User: A tyrosine sits on a loop of my target, an OmpA-like domain-containing protein, beside a strand and several glutamates. How does an 89-residue minibinder meet that site?

The target sequence is: MSTDGRFRMNLPSEQGVTEANKAFLAKRVVHFDYDSSDLSNDDYQTLQAHAQFLIANANSKVALTGHTDERGTREYNMALGERRAKAVESYLITNGVKANQLEAVSYGKEMPINAGHDEAAWKENRRVEINYEAVPPLLK

The starting binder is: MSEEIEKLIDSLAEMAAYFYKRRKNDKDKAIFYIRQYLKRNKIGSKLPKEQREEIVEEAKKALKNGASLSEEELKERLRRRFIRLFERL

Predicted complex (target, then binder):
Amino acid sequence: MSTDGRFRMNLPSEQGVTEANKAFLAKRVVHFDYDSSDLSNDDYQTLQAHAQFLIANANSKVALTGHTDERGTREYNMALGERRAKAVESYLITNGVKANQLEAVSYGKEMPINAGHDEAAWKENRRVEINYEAVPPLLK
Amino acid sequence: MSEEIEKLIDSLAEMAAYFYKRRKNDKDKAIFYIRQYLKRNKIGSKLPKEQREEIVEEAKKALKNGASLSEEELKERLRRRFIRLFERL
């Protein structure tokens, strides 16, 4: 039997997970063009799947972390990352997710996925990550 | 002190101050995000776990009573503490 109360609050959930949305729920990142905070059509499918899951699971929590490529100042990129994270947050809220399930933060250029100095690396780094802090989707 | 360590210190100080001040002086949240950064940072992830926890503990000390400081003042306090820590490592 459980001996740690917060243990149960963190268990994965299959509520709101369907055959149709599984592949999109497996995607934990959306990407951006240079100096942009606009979402692409492909990214909307990912975000819609996460919205469905979050609506079905009121105790699920997500940190939306905004990231940029290396170009520009730290301060500029902290602000850009925050705009990206807030754009994703706003989309999810508009689609019915409660604000208390979400937190938008920025890492600016400080957490690159790809440390390269070319367009291929920069494209990967211009992103918002969807990080479940409680009750992630159970994907079998 | 190496250039890589100086850059790490600057990044840690800036992010810790940002997370604390921008998240309503929530120390626990700031520490959570700093831990996530250290685990994924190229230099931080190579440090022994004990040393990563020393960095976290130093951040906790620097953030104590940090609500009265501006973000820039808190960043400088964090920077000074991290410099002293890394001089011991």

Reply: All structures and outcomes here are computed, so they describe predicted binding rather than measurements. That tyrosine is the target's Y107. The binder's first helix lies along it and reaches target R74, M78 and E82. Its second helix covers Y107 too, along with target E103, V105, M111 and E133.

User: What does E14T do to the starting binder?

Reply: It is predicted to stabilize the complex and becomes the working design. Position 14, in the first helix, rests against target R74 as either glutamate or threonine. Elsewhere, binder K75 gains a salt bridge to target E75, while binder F19 loses target V105. Shedding a negative charge may suit this glutamate-rich site, though the local contact doesn't explain the gain.

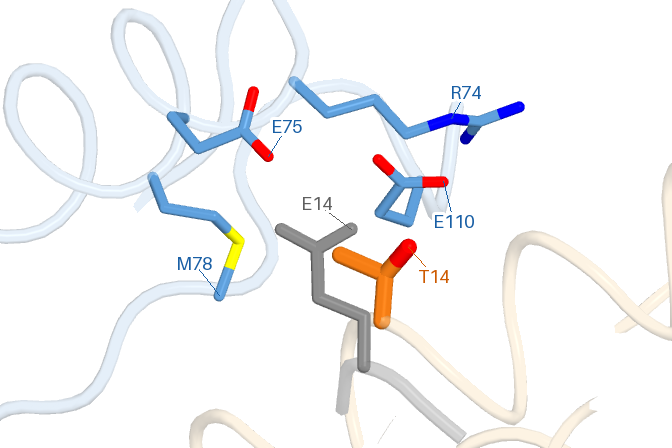
E14T is shown near target R74, M78 and E110, with the old side chain gray, the new one orange and target residues blue. In every panel, a dashed line is a polar contact in that particular model; the text follows the consensus of the predictions, so the two can differ.

User: What about R23Y with Q36F?

Reply: The pair is predicted to stabilize the complex greatly, and both are carried forward. In the loop, Y23 keeps the arginine's hydrogen bond to the backbone of target A104 but gives up target V105 and the salt bridge to E103. In the second helix, Q36 only grazed target Y107 and M111, whereas F36 lies against both, plus T65 and N131. The ring plausibly fills an underused patch, but this round cannot divide the credit.

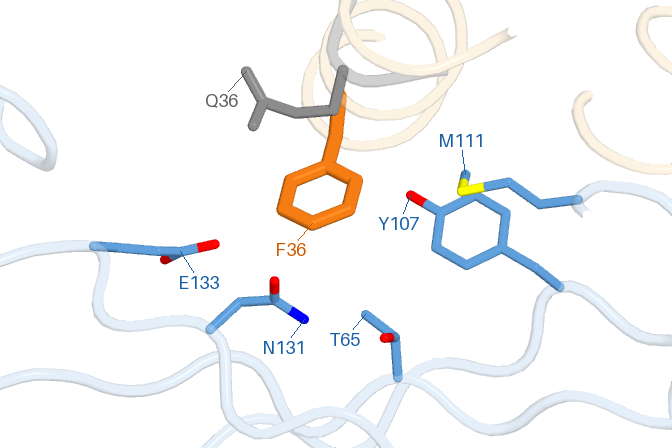
Q36F is shown with target T65, Y107, M111, N131 and E133.

User: And Y33S?

Reply: A large destabilization is predicted, so Y33 stays. From the second helix, its ring covers target E103 and V105, and the residue makes a backbone hydrogen bond with target Y107. Serine hardly reaches V105 or Y107, and the binder repositions, suggesting that the ring helps seat it.

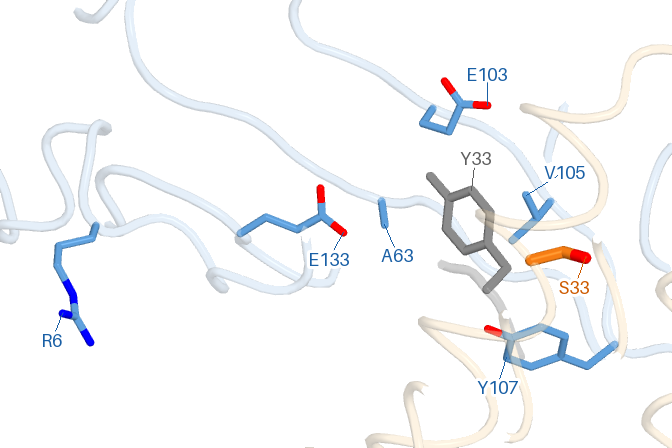
Y33S is shown with target A63, E103, V105, Y107 and E133.

User: How do S11R and F19V fare together?

Reply: They are predicted to destabilize the complex severely and are dropped. In the first helix, S11 hydrogen-bonds to target R74 and E110, and F19 leans on target V105 and Y107. The variant cannot be placed reliably, so its contacts are unknown. Either a bulky cation near R74 or the missing ring could be responsible.

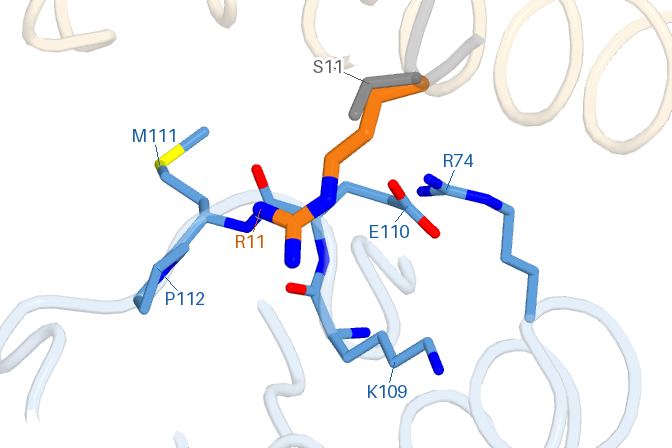
S11R is shown near target R74, E110 and M111, with the variant laid onto the earlier design's pose.

User: What happens with E71R?

Reply: The prediction is a more stable complex, and R71 joins the working design. Neither residue at this position in the binder's fourth helix touches the target consistently, so contacts offer no explanation. A more positive binder might complement the acidic site.

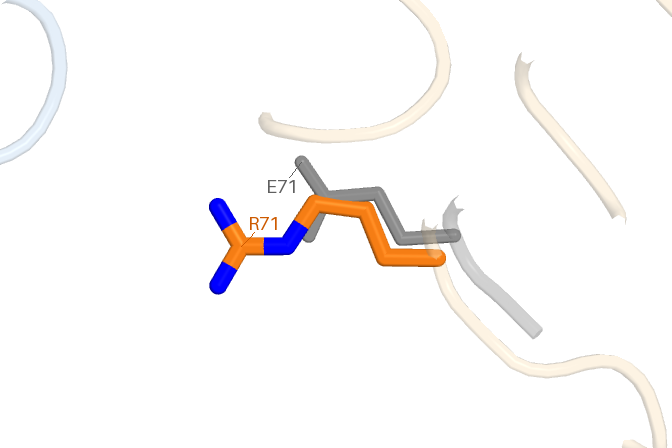
E71R is shown, with no target residue close enough to draw.

User: What does F36Y change?

Reply: It is predicted to destabilize the complex, so F36 remains. Tyrosine keeps target Y107 and M111 but loses T65 and N131. Its hydroxyl finds no hydrogen-bond partner and may displace the ring.

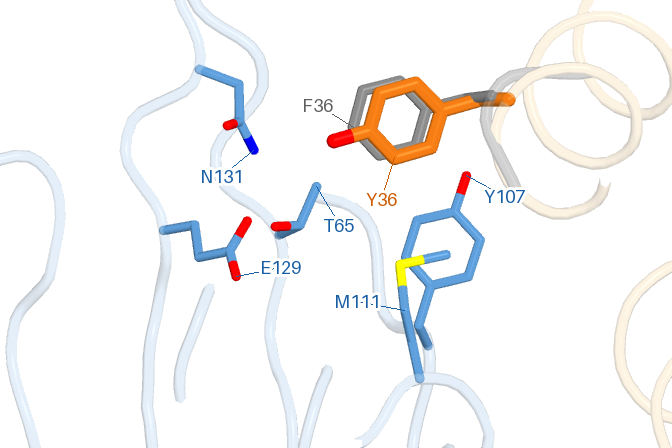
F36Y is shown with target T65, Y107, M111 and N131.

User: Suppose Y33S is paired with F36H?

Reply: The complex is predicted to be far less stable, and neither is kept. S33 again gives up the tyrosine's contacts. H36 hydrogen-bonds to target Y107 and E133 and touches A63, but leaves T65, M111 and N131. Y33S was already costly alone, so histidine's own effect is unclear, though its polar bonds bring no rescue.

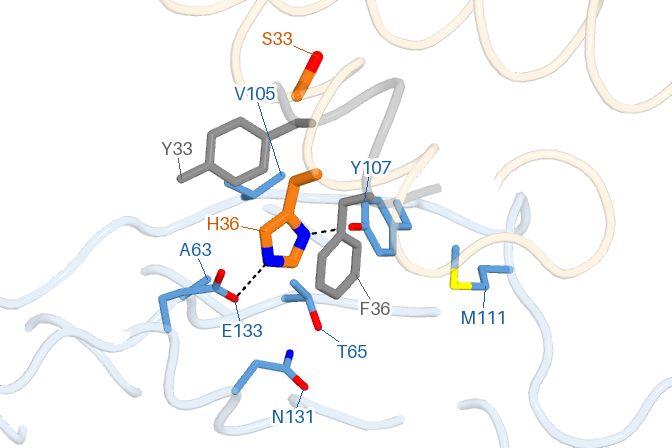
F36H and Y33S are shown with target A63, V105, Y107, M111 and E133.

User: And F32K?

Reply: Predicted stability is essentially unchanged, and the working design keeps F32. This second-helix position exchanges a ring lying against target E133 for a salt bridge to it. The two interactions appear to be worth about the same here.

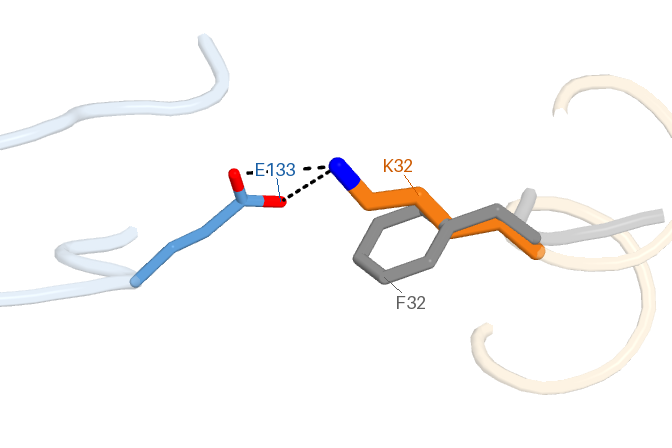
F32K is shown beside target E133.

User: What about K29M?

Reply: This substitution is predicted to destabilize the complex sharply and is set aside. K29, in the second helix, forms a salt bridge with target E103, which methionine only brushes. Binder Y33 also loses E103, while binder Y23 gains a hydrogen bond to it. Since methionine is similar in length to lysine, the missing charge is the likely cause.

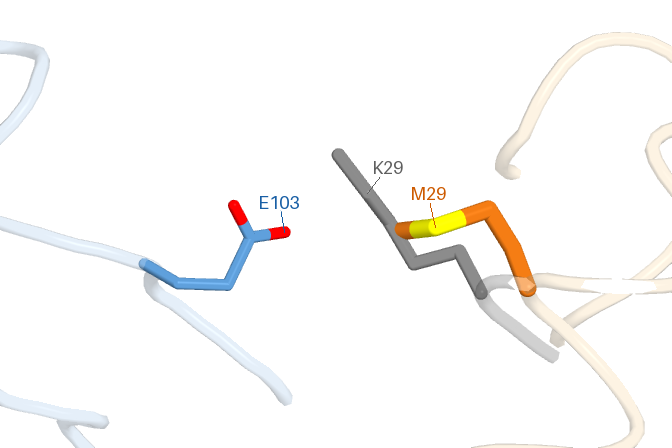
K29M is shown beside target E103.

User: How does M15F compare?

Reply: It too is predicted to destabilize the complex greatly, so M15 stays in this round. Both side chains reach from the first helix to target M78, Y107 and E110, so their partners don't explain the loss. A rigid ring may simply be too bulky for the space.

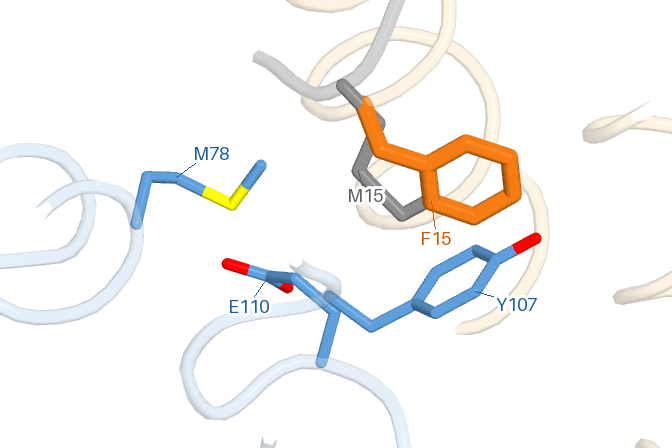
M15F is shown with target M78, Y107 and E110.

User: What follows from F19P with Y33W?

Reply: A less stable complex is predicted, and the pair is discarded. P19 loses target V105 and Y107, and proline can also distort a helix. W33 keeps V105 but trades target E103 and Y107 for M78 and S106 as the binder moves. The larger ring may partly cover ground that F19 vacates, but their effects cannot be separated.

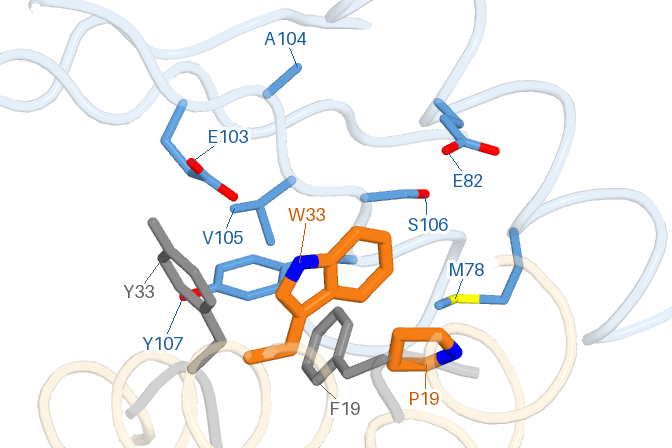
Y33W and F19P are shown with target M78, E103, V105, S106 and Y107.

User: And F36N?

Reply: Asparagine is predicted to destabilize the complex, leaving F36 in place. It skims target Y107 and M111, much as the original glutamine did, and misses T65 and N131. Taken with F36Y, this suggests that the patch prefers a ring with no polar tip.

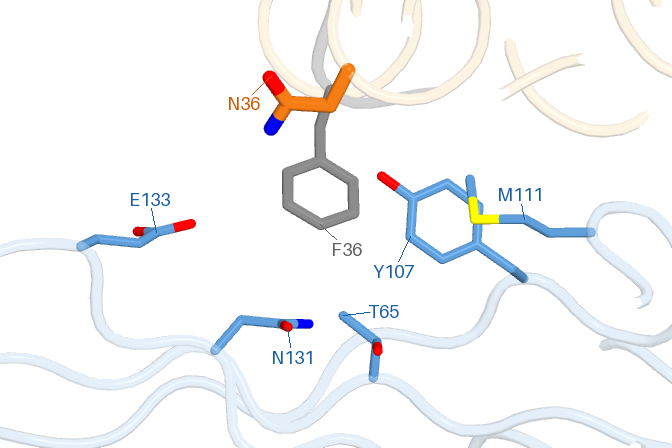
F36N is shown with target T65, Y107, M111 and N131.

User: What do Y33T, Y37D and R40I do together?

Reply: They are predicted to destabilize the complex heavily, and none is retained. All lie in the second helix. T33 loses target E103 and V105, and D37 loses target E110 and M111. I40 gives up the arginine's contact with target M111, salt bridge to E129 and hydrogen bond to N131. The binder settles differently, with T33 and D37 against target Y107 and I40 just grazing it. No single substitution can be blamed.

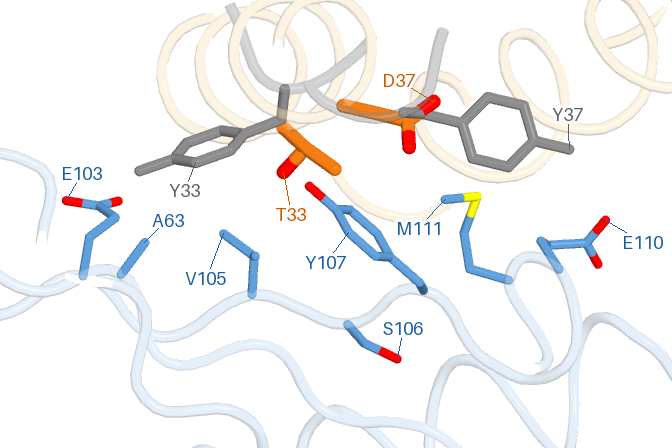
Y33T and Y37D are shown with target E103, V105, Y107, E110 and M111.

User: What about F19Y alone?

Reply: A steep loss of stability is predicted, so F19 is kept. Tyrosine leaves target V105 and Y107, touching M78 and hydrogen-bonding to the backbone of S106 instead. The binder shifts, and its M15 loses target E110. The hydroxyl seems to be accommodated only at the expense of the original fit.

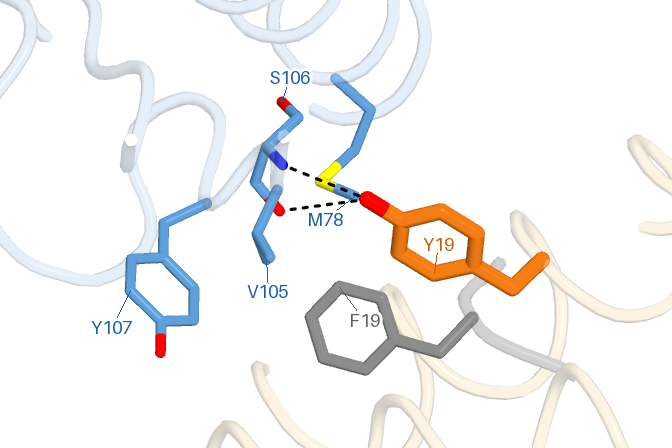
F19Y is shown with target M78, V105, S106 and Y107.

User: And F19Y combined with K29R and R40S?

Reply: This set is also predicted to destabilize the complex greatly and is not adopted. Y19 again turns to target M78 and S106 in a displaced binder. R29 has no lasting contact despite its charge, and S40 swaps target M111, E129 and N131 for a hydrogen bond to Y107. F19Y alone could account for the loss, so the other substitutions remain hard to judge.

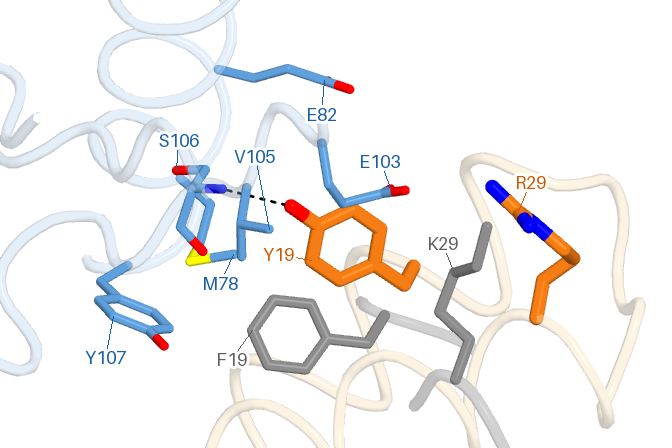
F19Y and K29R are shown with target M78, E103, V105, S106 and Y107.

User: How about M15V, R22K and Y37F?

Reply: Together they are predicted to stabilize the complex, and all enter the working design. V15 keeps target Y107 and E110 but releases M78, which binder T14 now touches. K22, in the first helix, preserves the salt bridge to target E82 and remains near the like-charged K86. It also reaches target V105 and takes over the hydrogen bond to A104's backbone from binder Y23. F37 still covers target Y107, E110 and M111, without the tyrosine's hydrogen bond to E110's backbone. Trimmer side chains may fit more snugly, though none is tested alone.

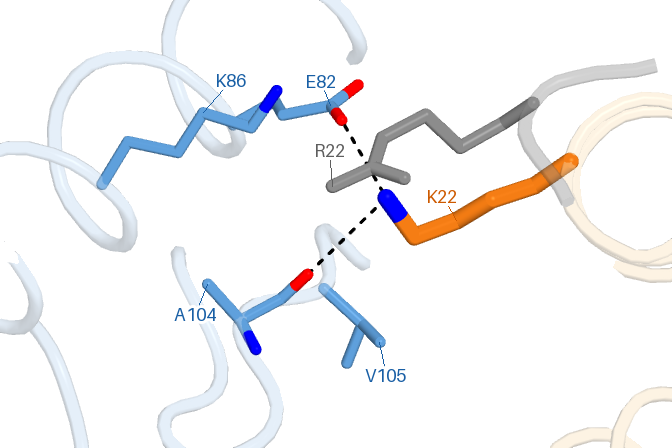
R22K is shown with target E82, K86, A104 and V105.

User: What does Y23D do?

Reply: It is predicted to destabilize the complex substantially, so Y23 stays. The tyrosine now lies against target E103 and V105 and hydrogen-bonds to E103. Aspartate loses those contacts and puts a negative charge beside that glutamate, where repulsion probably adds to the cost.

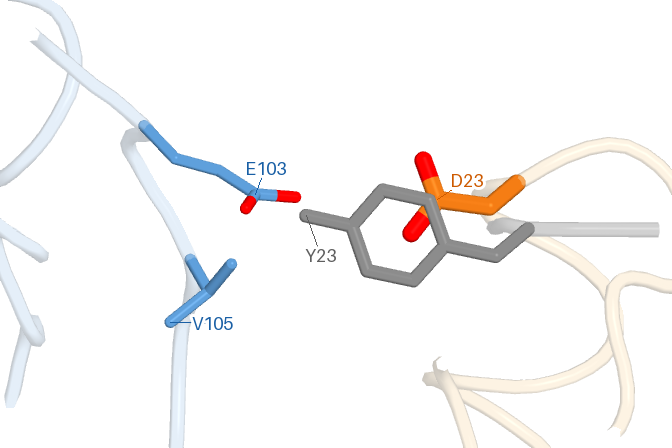
Y23D is shown with target E103 and V105.

User: And Y33L?

Reply: The complex is predicted to be less stable, and the working design is unchanged. Leucine holds target V105 and the backbone hydrogen bond with Y107, but loses the tyrosine's contacts with A63 and E103 and its hydrogen bond to E133. The penalty is milder than serine's in an earlier design, suggesting that nonpolar bulk does part of the job.

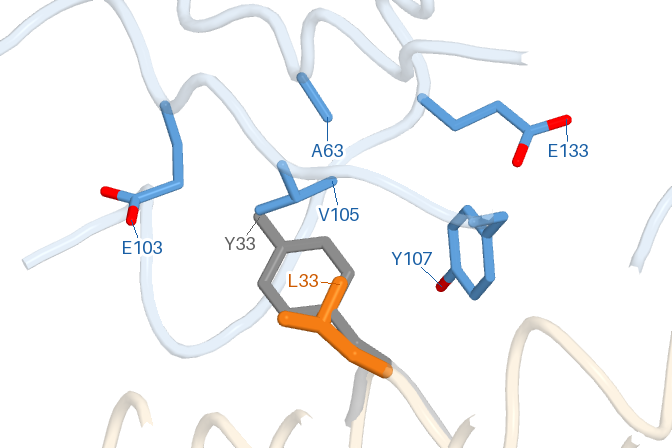
Y33L is shown with target A63, E103, V105, Y107 and E133.

User: What about F32W?

Reply: Predicted stability hardly moves, and F32 is retained. Tryptophan still rests on target E133 and also reaches target R6, with no evident benefit. As with lysine, the position appears tolerant.

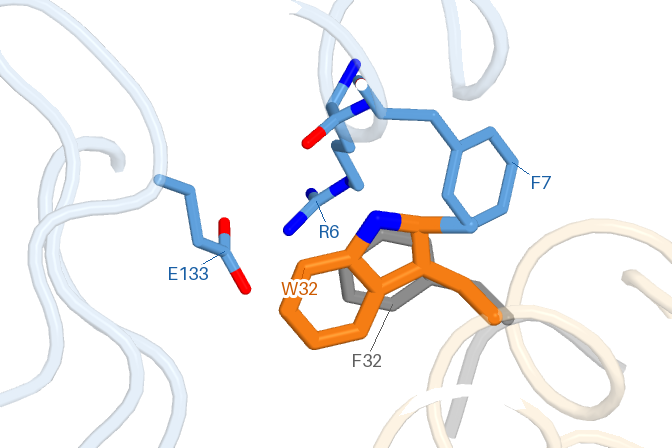
F32W is shown with target R6, F7 and E133.

User: Which design comes out best, and what does this target want?

Reply: The best carries E14T, M15V, R22K, R23Y, Q36F, Y37F and E71R. It is predicted to form a much more stable complex than the starting binder, with a confidently modelled interface.

Its sequence is: MSEEIEKLIDSLATVAAYFYKKYKNDKDKAIFYIRFFLKRNKIGSKLPKEQREEIVEEAKKALKNGASLSREELKERLRRRFIRLFERL

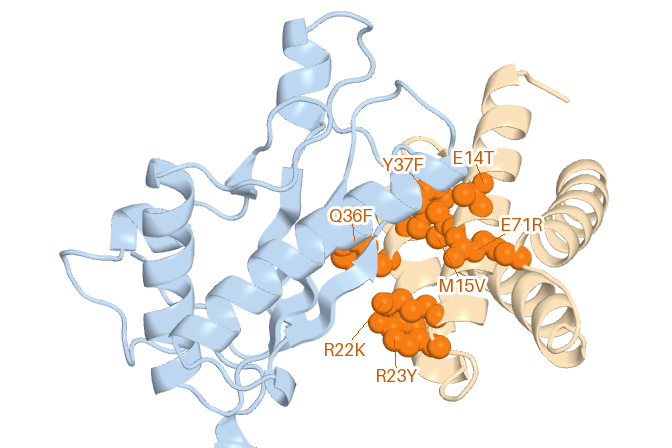
The whole final complex is shown with the target pale blue, the binder pale orange and side chains that differ from the start as orange spheres.

The predictions favor aromatic side chains around target V105 and Y107: phenylalanine at binder positions 19 and 36, and tyrosine at 33, which also reaches target E103 and E133. Around these, they favor K29 and Y23 facing target E103. The best design also pairs binder K22 with target E82 and binder R40 with target E129, and sets binder V15 and F37 against target Y107 and E110, although these are judged only in combinations. Replacing the binder's glutamates at 14 and 71 is favored, while position 32 accepts a ring or a lysine.

The predictions argue against a hydroxyl on the ring at 19 or 36, a small polar residue at 33 or 36, phenylalanine at 15, an acid at 23, and losing the lysine at 29.